# Mutations in a nanobody against a BrnT family toxin

The target was a bacterial toxin of the BrnT family.

Target sequence: MDIELDTEKDAINRAKHGFPLALGLIVLENRVGDVADPREYVSEFGTEYRRLAFGMIGGRLFVCVYTMRGETYRLISVRKANKREQRTWLR

Starting nanobody: QVQLQESGGGLVQAGGSLRLSCAASGSTSPPKYMGWYRQAPGKQRELVAVIVGGRTFYADSVKGRFTISRDNAKNTVYLQMDSLRPEDTAVYYCNAAEDITNLPLYWGQGTQVTVSS

Predicted structure:
Amino acid sequence: MDIELDTEKDAINRAKHGFPLALGLIVLENRVGDVADPREYVSEFGTEYRRLAFGMIGGRLFVCVYTMRGETYRLISVRKANKREQRTWLR
Amino acid sequence: QVQLQESGGGLVQAGGSLRLSCAASGSTSPPKYMGWYRQAPGKQRELVAVIVGGRTFYADSVKGRFTISRDNAKNTVYLQMDSLRPEDTAVYYCNAAEDITNLPLYWGQGTQVTVSS
Repeated sequence: MDIELDTEKDAINRAKHGFPLALGLIVLENRVGDVADPREYVSEFGTEYRRLAFGMIGGRLFVCVYTMRGETYRLISVRKANKREQRTWLR
Repeated sequence: QVQLQESGGGLVQAGGSLRLSCAASGSTSPPKYMGWYRQAPGKQRELVAVIVGGRTFYADSVKGRFTISRDNAKNTVYLQMDSLRPEDTAVYYCNAAEDITNLPLYWGQGTQVTVSS
């Protein structure tokens, strides 16, 4: 599994969610769910399609938002799953 | 509480090598996440390398030149820096998370690496 992340996104994730972005690697390796984000993300270079991976780490559900660049996973954010997501994926 | 102590910084000529060490203490088990960041004057602190879940990750600017490794018996992470360039000059910080599902991240005090041309 080839992973890509940039230092600016890591800093944003640590500031916003408190977690290093590299935690997303563990979420991806332990996925219990992976869904497309139905919304399109438009940048100055075109449309970006994102996915949400849901994975268990230490008994807790996390969400990793990512996009694919070829066969490489580009990590965008990582956070704890909210209560609705927990109800969806944990029973 | 986790305490982190960096060592191994110094002055080196371009093309040279250094090995940084970061010893973690104050924990009953090896931290699940350990990594290296760096901060050059006037710039924000940026990721260099991390080791988590038995996997390693490197910033593009150092891939192929730097190697992160760790010795769980000593609770120590290493950064082997080869083919050093002047733009690698920075304060290098170790960080760790004892439990990767909870905060906080712990930071060391930093060690200066200066690469002369």

The site spanned the target's N-terminal strand, the helices and loop that follow it, and strands around I57 and F62. The structures and outcomes below are computed predictions, plausible but not verified by experiment.

Numbering is sequential along each chain rather than by an antibody scheme. Residues belong to the binder unless assigned to the target. Each mutant was made from, and compared with, the best design so far, called the working design.

## 1. Position 103

The mutation was L to F at position 103 in CDR3, where leucine lay against target G18. Predicted binding improved, and the mutant became the working design. F103 had no stable contact and framework L47 lost target L5, so the contacts did not explain the gain.

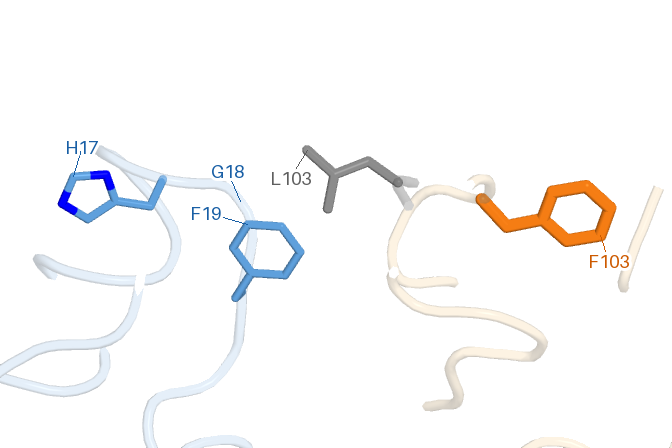
L to F at position 103 near target H17, G18 and F19, with the old side chain gray, the new one orange and target residues blue. Each close-up shows one of several predicted models, with close polar atoms joined by dashes; a bond that most other predictions lack is treated as absent in the text.

## 2. Position 52

V52 in CDR2, which touched target I26, was changed to I. In summary, predicted binding was about level, and valine was retained. I52 also reached target A22 and L23, and the R45 backbone hydrogen-bonded to target R14, but I100 lost target L23. These changes may have offset each other.

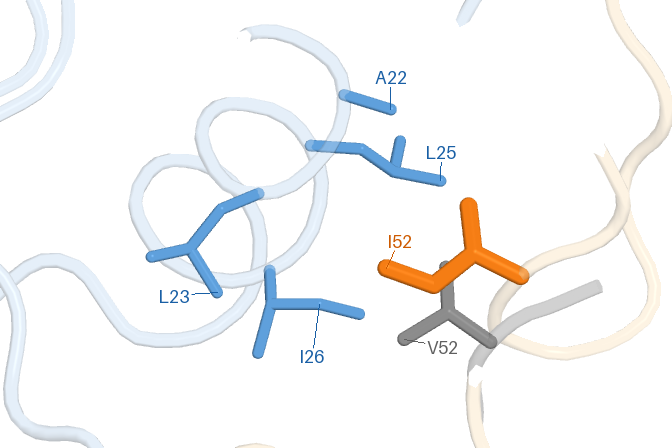
V to I at position 52, with target A22, L23, L25 and I26.

## 3. Positions 33 and 50

This mutant combined Y to L at position 33 (CDR1) and V to F at position 50 (CDR2). Y33 had contacted target P20 and L23, while V50 grazed target A22. With these mutations, modelled binding weakened. F50 rested against target A22, but L33 kept only target P20. Leucine may have covered this surface less well, although neither mutation was isolated.

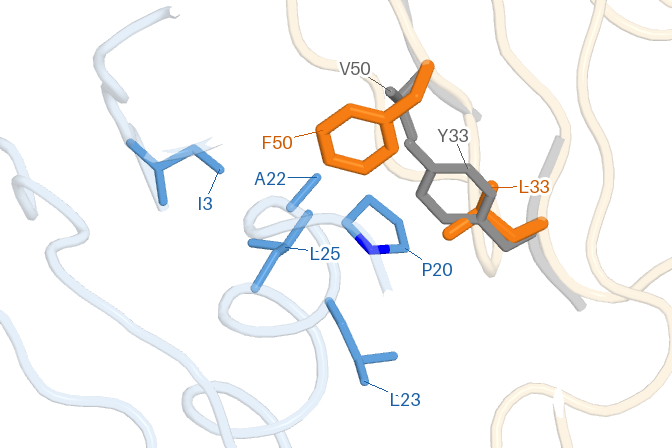
Y to L at position 33 and V to F at position 50, with target I3, P20, A22, L23 and L25.

## 4. Position 33

Y33, lying against target P20 and L23, was changed to R. This mutant was predicted to fall far short of the working design. No reliable binding arrangement emerged, plausibly because a charged side chain suited this nonpolar patch poorly.

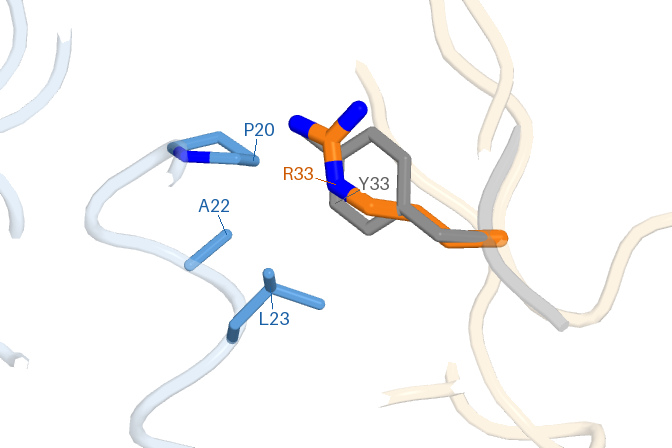
Y to R at position 33, overlaid on the earlier pose, with target P20, A22 and L23.

## 5. Positions 33 and 57

Y to K at position 33 accompanied F to I at position 57 (CDR2). Y33 had touched target P20 and L23, and F57 target I3 and L5. For this pair, predicted binding became much worse. The model could not place the binder with confidence, and losing either aromatic ring could have been responsible.

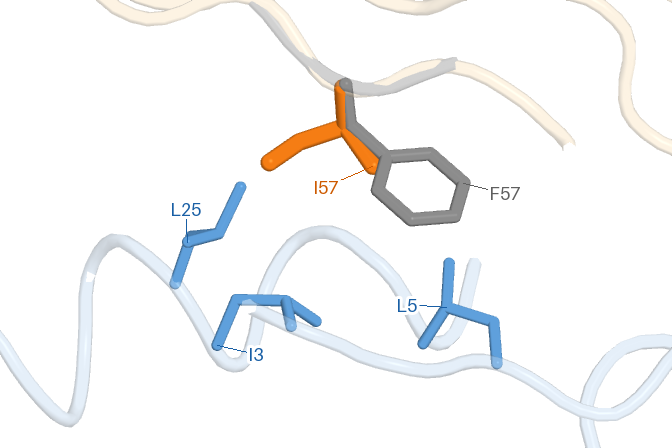
F to I at position 57, overlaid on the earlier pose, with target I3, L5 and L25.

## 6. Position 32

K32 in CDR1, which had no persistent target contact, was changed to H. The computed effect on binding was downward. H32 likewise made no lasting contact, leaving the decline unexplained.

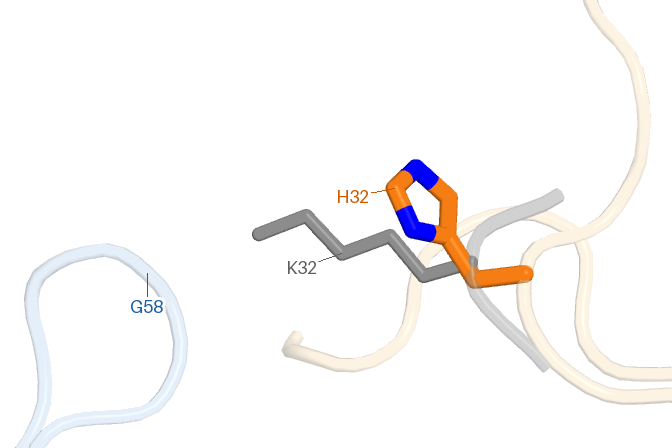
K to H at position 32, with target G58.

## 7. Positions 33 and 57

Y to H at position 33 and F to E at position 57 replaced the rings lying on target P20 and L23 and on target I3 and L5, respectively. With both mutations, predicted binding weakened greatly. The complex was left uncertain, perhaps because both nonpolar patches now faced more polar side chains.

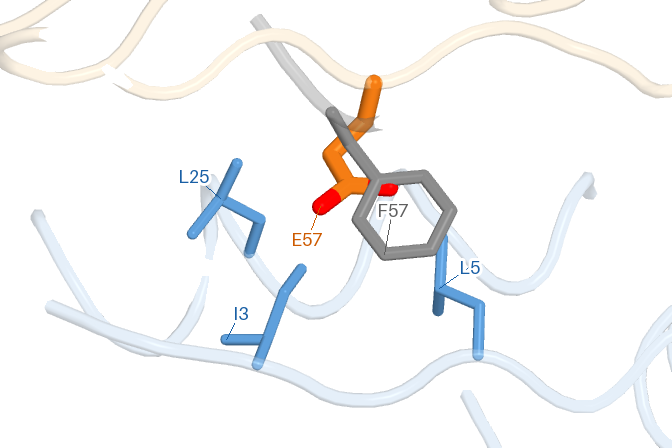
F to E at position 57, with target I3, L5 and L25.

## 8. Position 52

V52, in contact with target I26, was changed to T. The mutant was predicted to bind less well than the working design. T52 still touched target I26. Threonine resembles valine in shape, so its hydroxyl was probably unfavorable beside this hydrophobic residue.

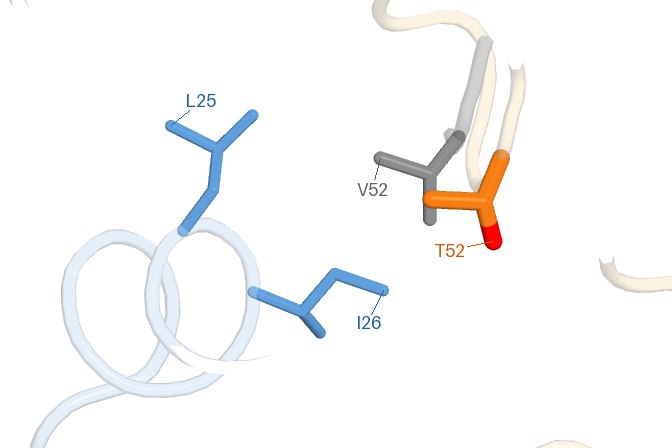
V to T at position 52, with target L25 and I26.

## 9. Position 31

The mutation was P to M at position 31 in CDR1, where proline had no stable target contact. Here, modelled binding improved, and the mutation was carried forward. M31 made no steady contact either, but the T101 backbone and N102 gained hydrogen bonds to target K80. Removing proline may have let the loops settle differently.

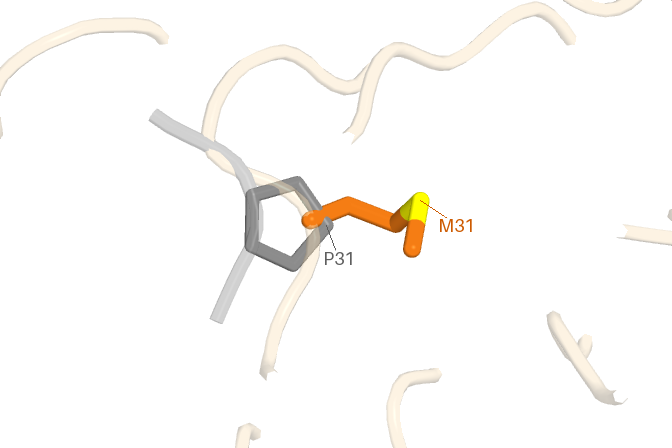
P to M at position 31, with no target residue close enough to draw.

## 10. Position 33

Y to R at position 33 was tested on the updated working design, where tyrosine touched target P20. The predicted change in binding was steeply downward. Again no dependable pose was found, consistent with a charge being unwelcome here.

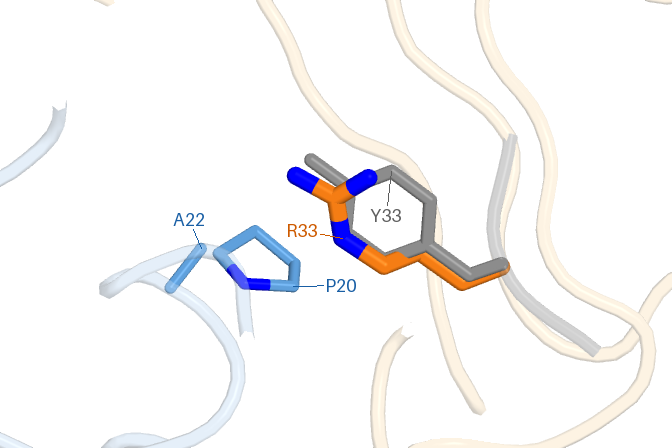
Y to R at position 33, overlaid on the earlier pose, with target P20 and A22.

## 11. Position 33

Y33, resting on target P20, was changed to F. With this mutation, predicted binding weakened sharply. F33 touched target P20 and L23, but Q44 lost target T7 and R55 no longer packed against target E29. The tyrosine hydroxyl apparently mattered, although its direct contacts did not show why.

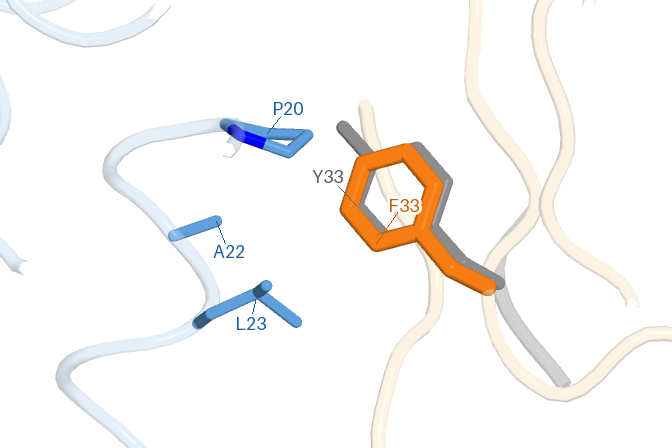
Y to F at position 33, with target P20, A22 and L23.

## 12. Positions 55 and 105

This mutant carried R to K at position 55 (CDR2) and L to R at position 105 (CDR3). R55 had touched target L25 and formed a salt bridge with target E29, while L105 brushed target R14. The mutant underperformed the working design in predicted binding.

K55 kept target L25 and hydrogen-bonded to the target M1 backbone but lacked the salt bridge, and R105 made no stable contact. Y33 and N95 gained hydrogen bonds to target R14, whereas Q44 and E46 lost target T7 and N102 lost target K80. The missing salt bridge, or added positive charge near target R14, may have contributed.

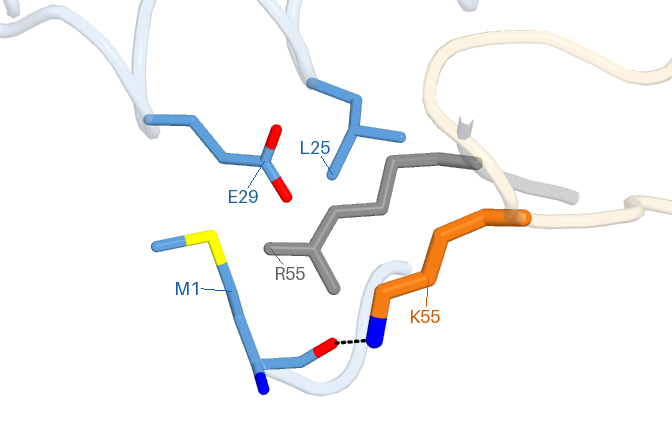
R to K at position 55, with target M1, L25 and E29.

## 13. Positions 52 and 57

V to G at position 52 accompanied F to Q at position 57. Valine had contacted target I26, and phenylalanine target I3 and L5. For this combination, computed binding became far worse. No trustworthy arrangement was obtained, probably because CDR2 had given up much of its hydrophobic surface.

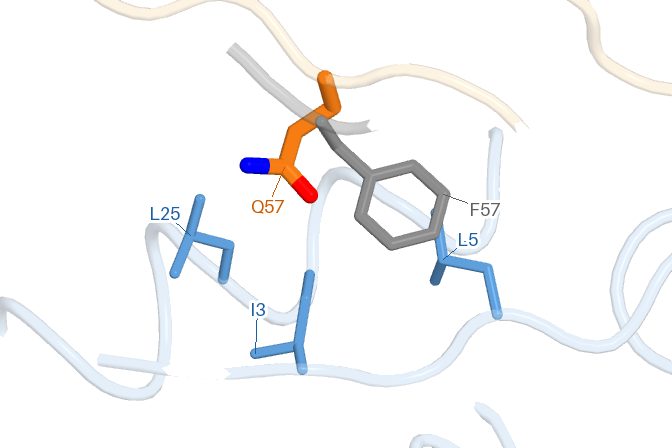
F to Q at position 57, with target I3, L5 and L25.

## 14. Positions 100 and 105

I to V at position 100 (CDR3) was paired with L to R at position 105. I100 had lain against target L23 and I57, and L105 only skimmed target R14. Overall, predicted binding moved downward.

V100 kept only target L23, and R105 had no steady partner. L47 took over the packing against target D10 from Y37, and F57 gained target A22 and L25, while Q44 and R55 lost packing against target T7 and E29, respectively. Valine may have been too short, but R105 could also have been responsible.

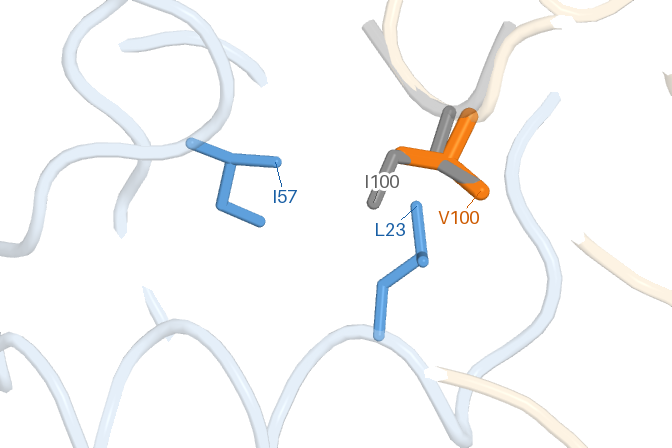
I to V at position 100, with target L23 and I57.

## 15. Positions 33 and 100

The mutations were Y to F at position 33, which had touched target P20, and I to V at position 100, which had touched target L23 and I57. With this pair, modelled binding weakened.

The binder shifted, with F33 covering target P20, A22 and L23 and V100 merely grazing target G58. K32 gained target I26, F103 gained target L23, and R55 hydrogen-bonded to the target M1 backbone, but packing against target T7 and E29 was lost. The drop was smaller than with F33 alone, suggesting that the effects were not additive.

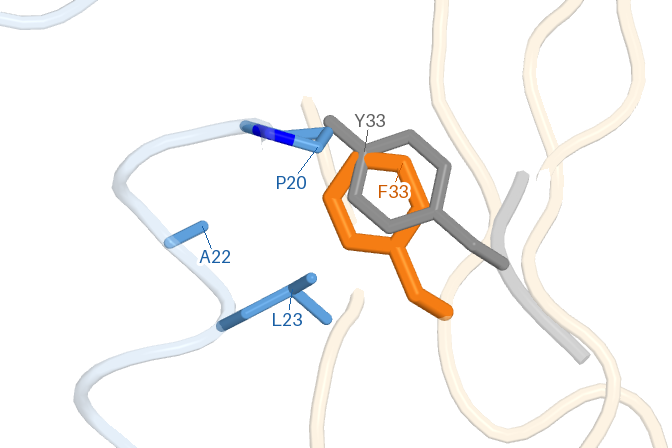
Y to F at position 33, with target P20, A22 and L23.

## 16. Positions 57 and 101

F to Y at position 57 accompanied T to V at position 101 (CDR3). F57 had contacted target I3 and L5. T101 had touched target I57 and F62, with its backbone hydrogen-bonded to target K80. The mutant was predicted to outperform the working design, and both mutations were kept.

Y57 preserved the ring's contacts. V101 lay against target I57 and R60 and retained the backbone bond, while F103 reached target L23. Valine may have suited these largely nonpolar surroundings, but the contributions were not separated.

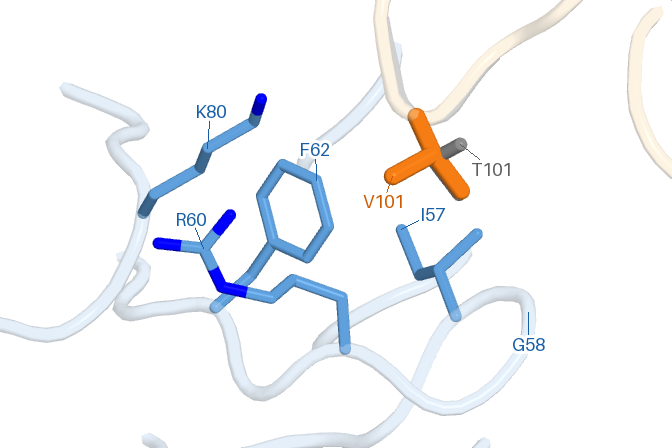
T to V at position 101, with target I57, G58, R60, F62 and K80.

## 17. Positions 56 and 100

T to I at position 56 (CDR2) was combined with I to L at position 100. T56 had no stable contact, while I100 touched target L23 and I57. For these mutations, predicted binding improved, and both were carried forward. I56 remained without a steady partner and L100 touched the same residues. Leucine may have fitted better, but the contacts did not establish which mutation helped.

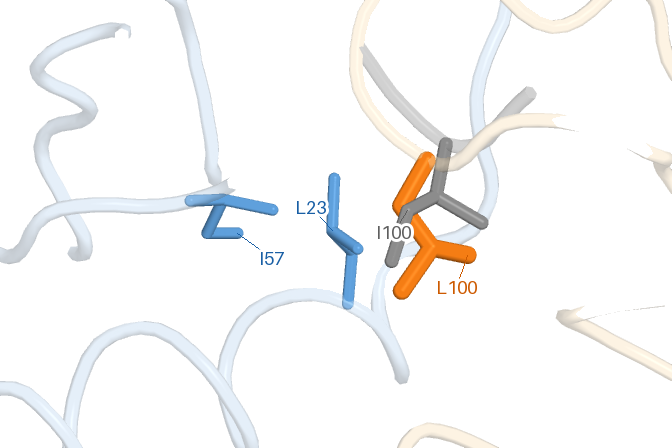
I to L at position 100, with target L23 and I57.

## Final design and target preferences

The best design carried M31, I56, Y57, L100, V101 and F103. It was predicted to bind far better than the starting nanobody, with a confidently modelled interface.

Final sequence: QVQLQESGGGLVQAGGSLRLSCAASGSTSPMKYMGWYRQAPGKQRELVAVIVGGRIYYADSVKGRFTISRDNAKNTVYLQMDSLRPEDTAVYYCNAAEDLVNFPLYWGQGTQVTVSS

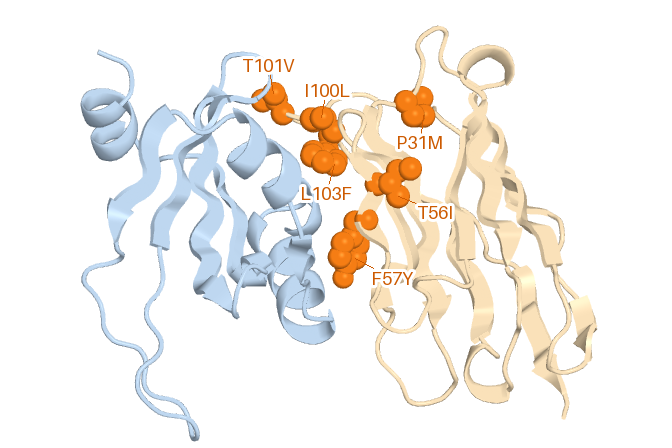
The final complex, with the target pale blue, the binder pale orange and side chains that differ from the start as orange spheres.

The predictions favored broad hydrophobic coverage: tyrosine specifically at position 33 against target P20, valine or isoleucine at 52 against target I26, and an aromatic ring at 57 over target I3 and L5. In CDR3, they favored L100 against target L23 and I57, V101 beside target I57, G58 and R60, and F103 over target F19, P20 and L23. The preferences at 57, 100 and 101 rested on paired mutations.

Polar contacts completed the modelled interface: R55 formed a salt bridge with target E29, Y37 hydrogen-bonded to target D10, and N102 and the V101 backbone hydrogen-bonded to target K80. Framework Y37 and W107 lay against target R14, and Q44 and E46 against target T7. Without steady contacts of their own, methionine was favored over proline at 31 and lysine over histidine at 32.

The predictions argued against replacing Y33, even with phenylalanine, and against threonine at 52. Less conclusively, since these appeared only in pairs, they disfavored F50, G52, K55, nonaromatic residues at 57, V100 and R105.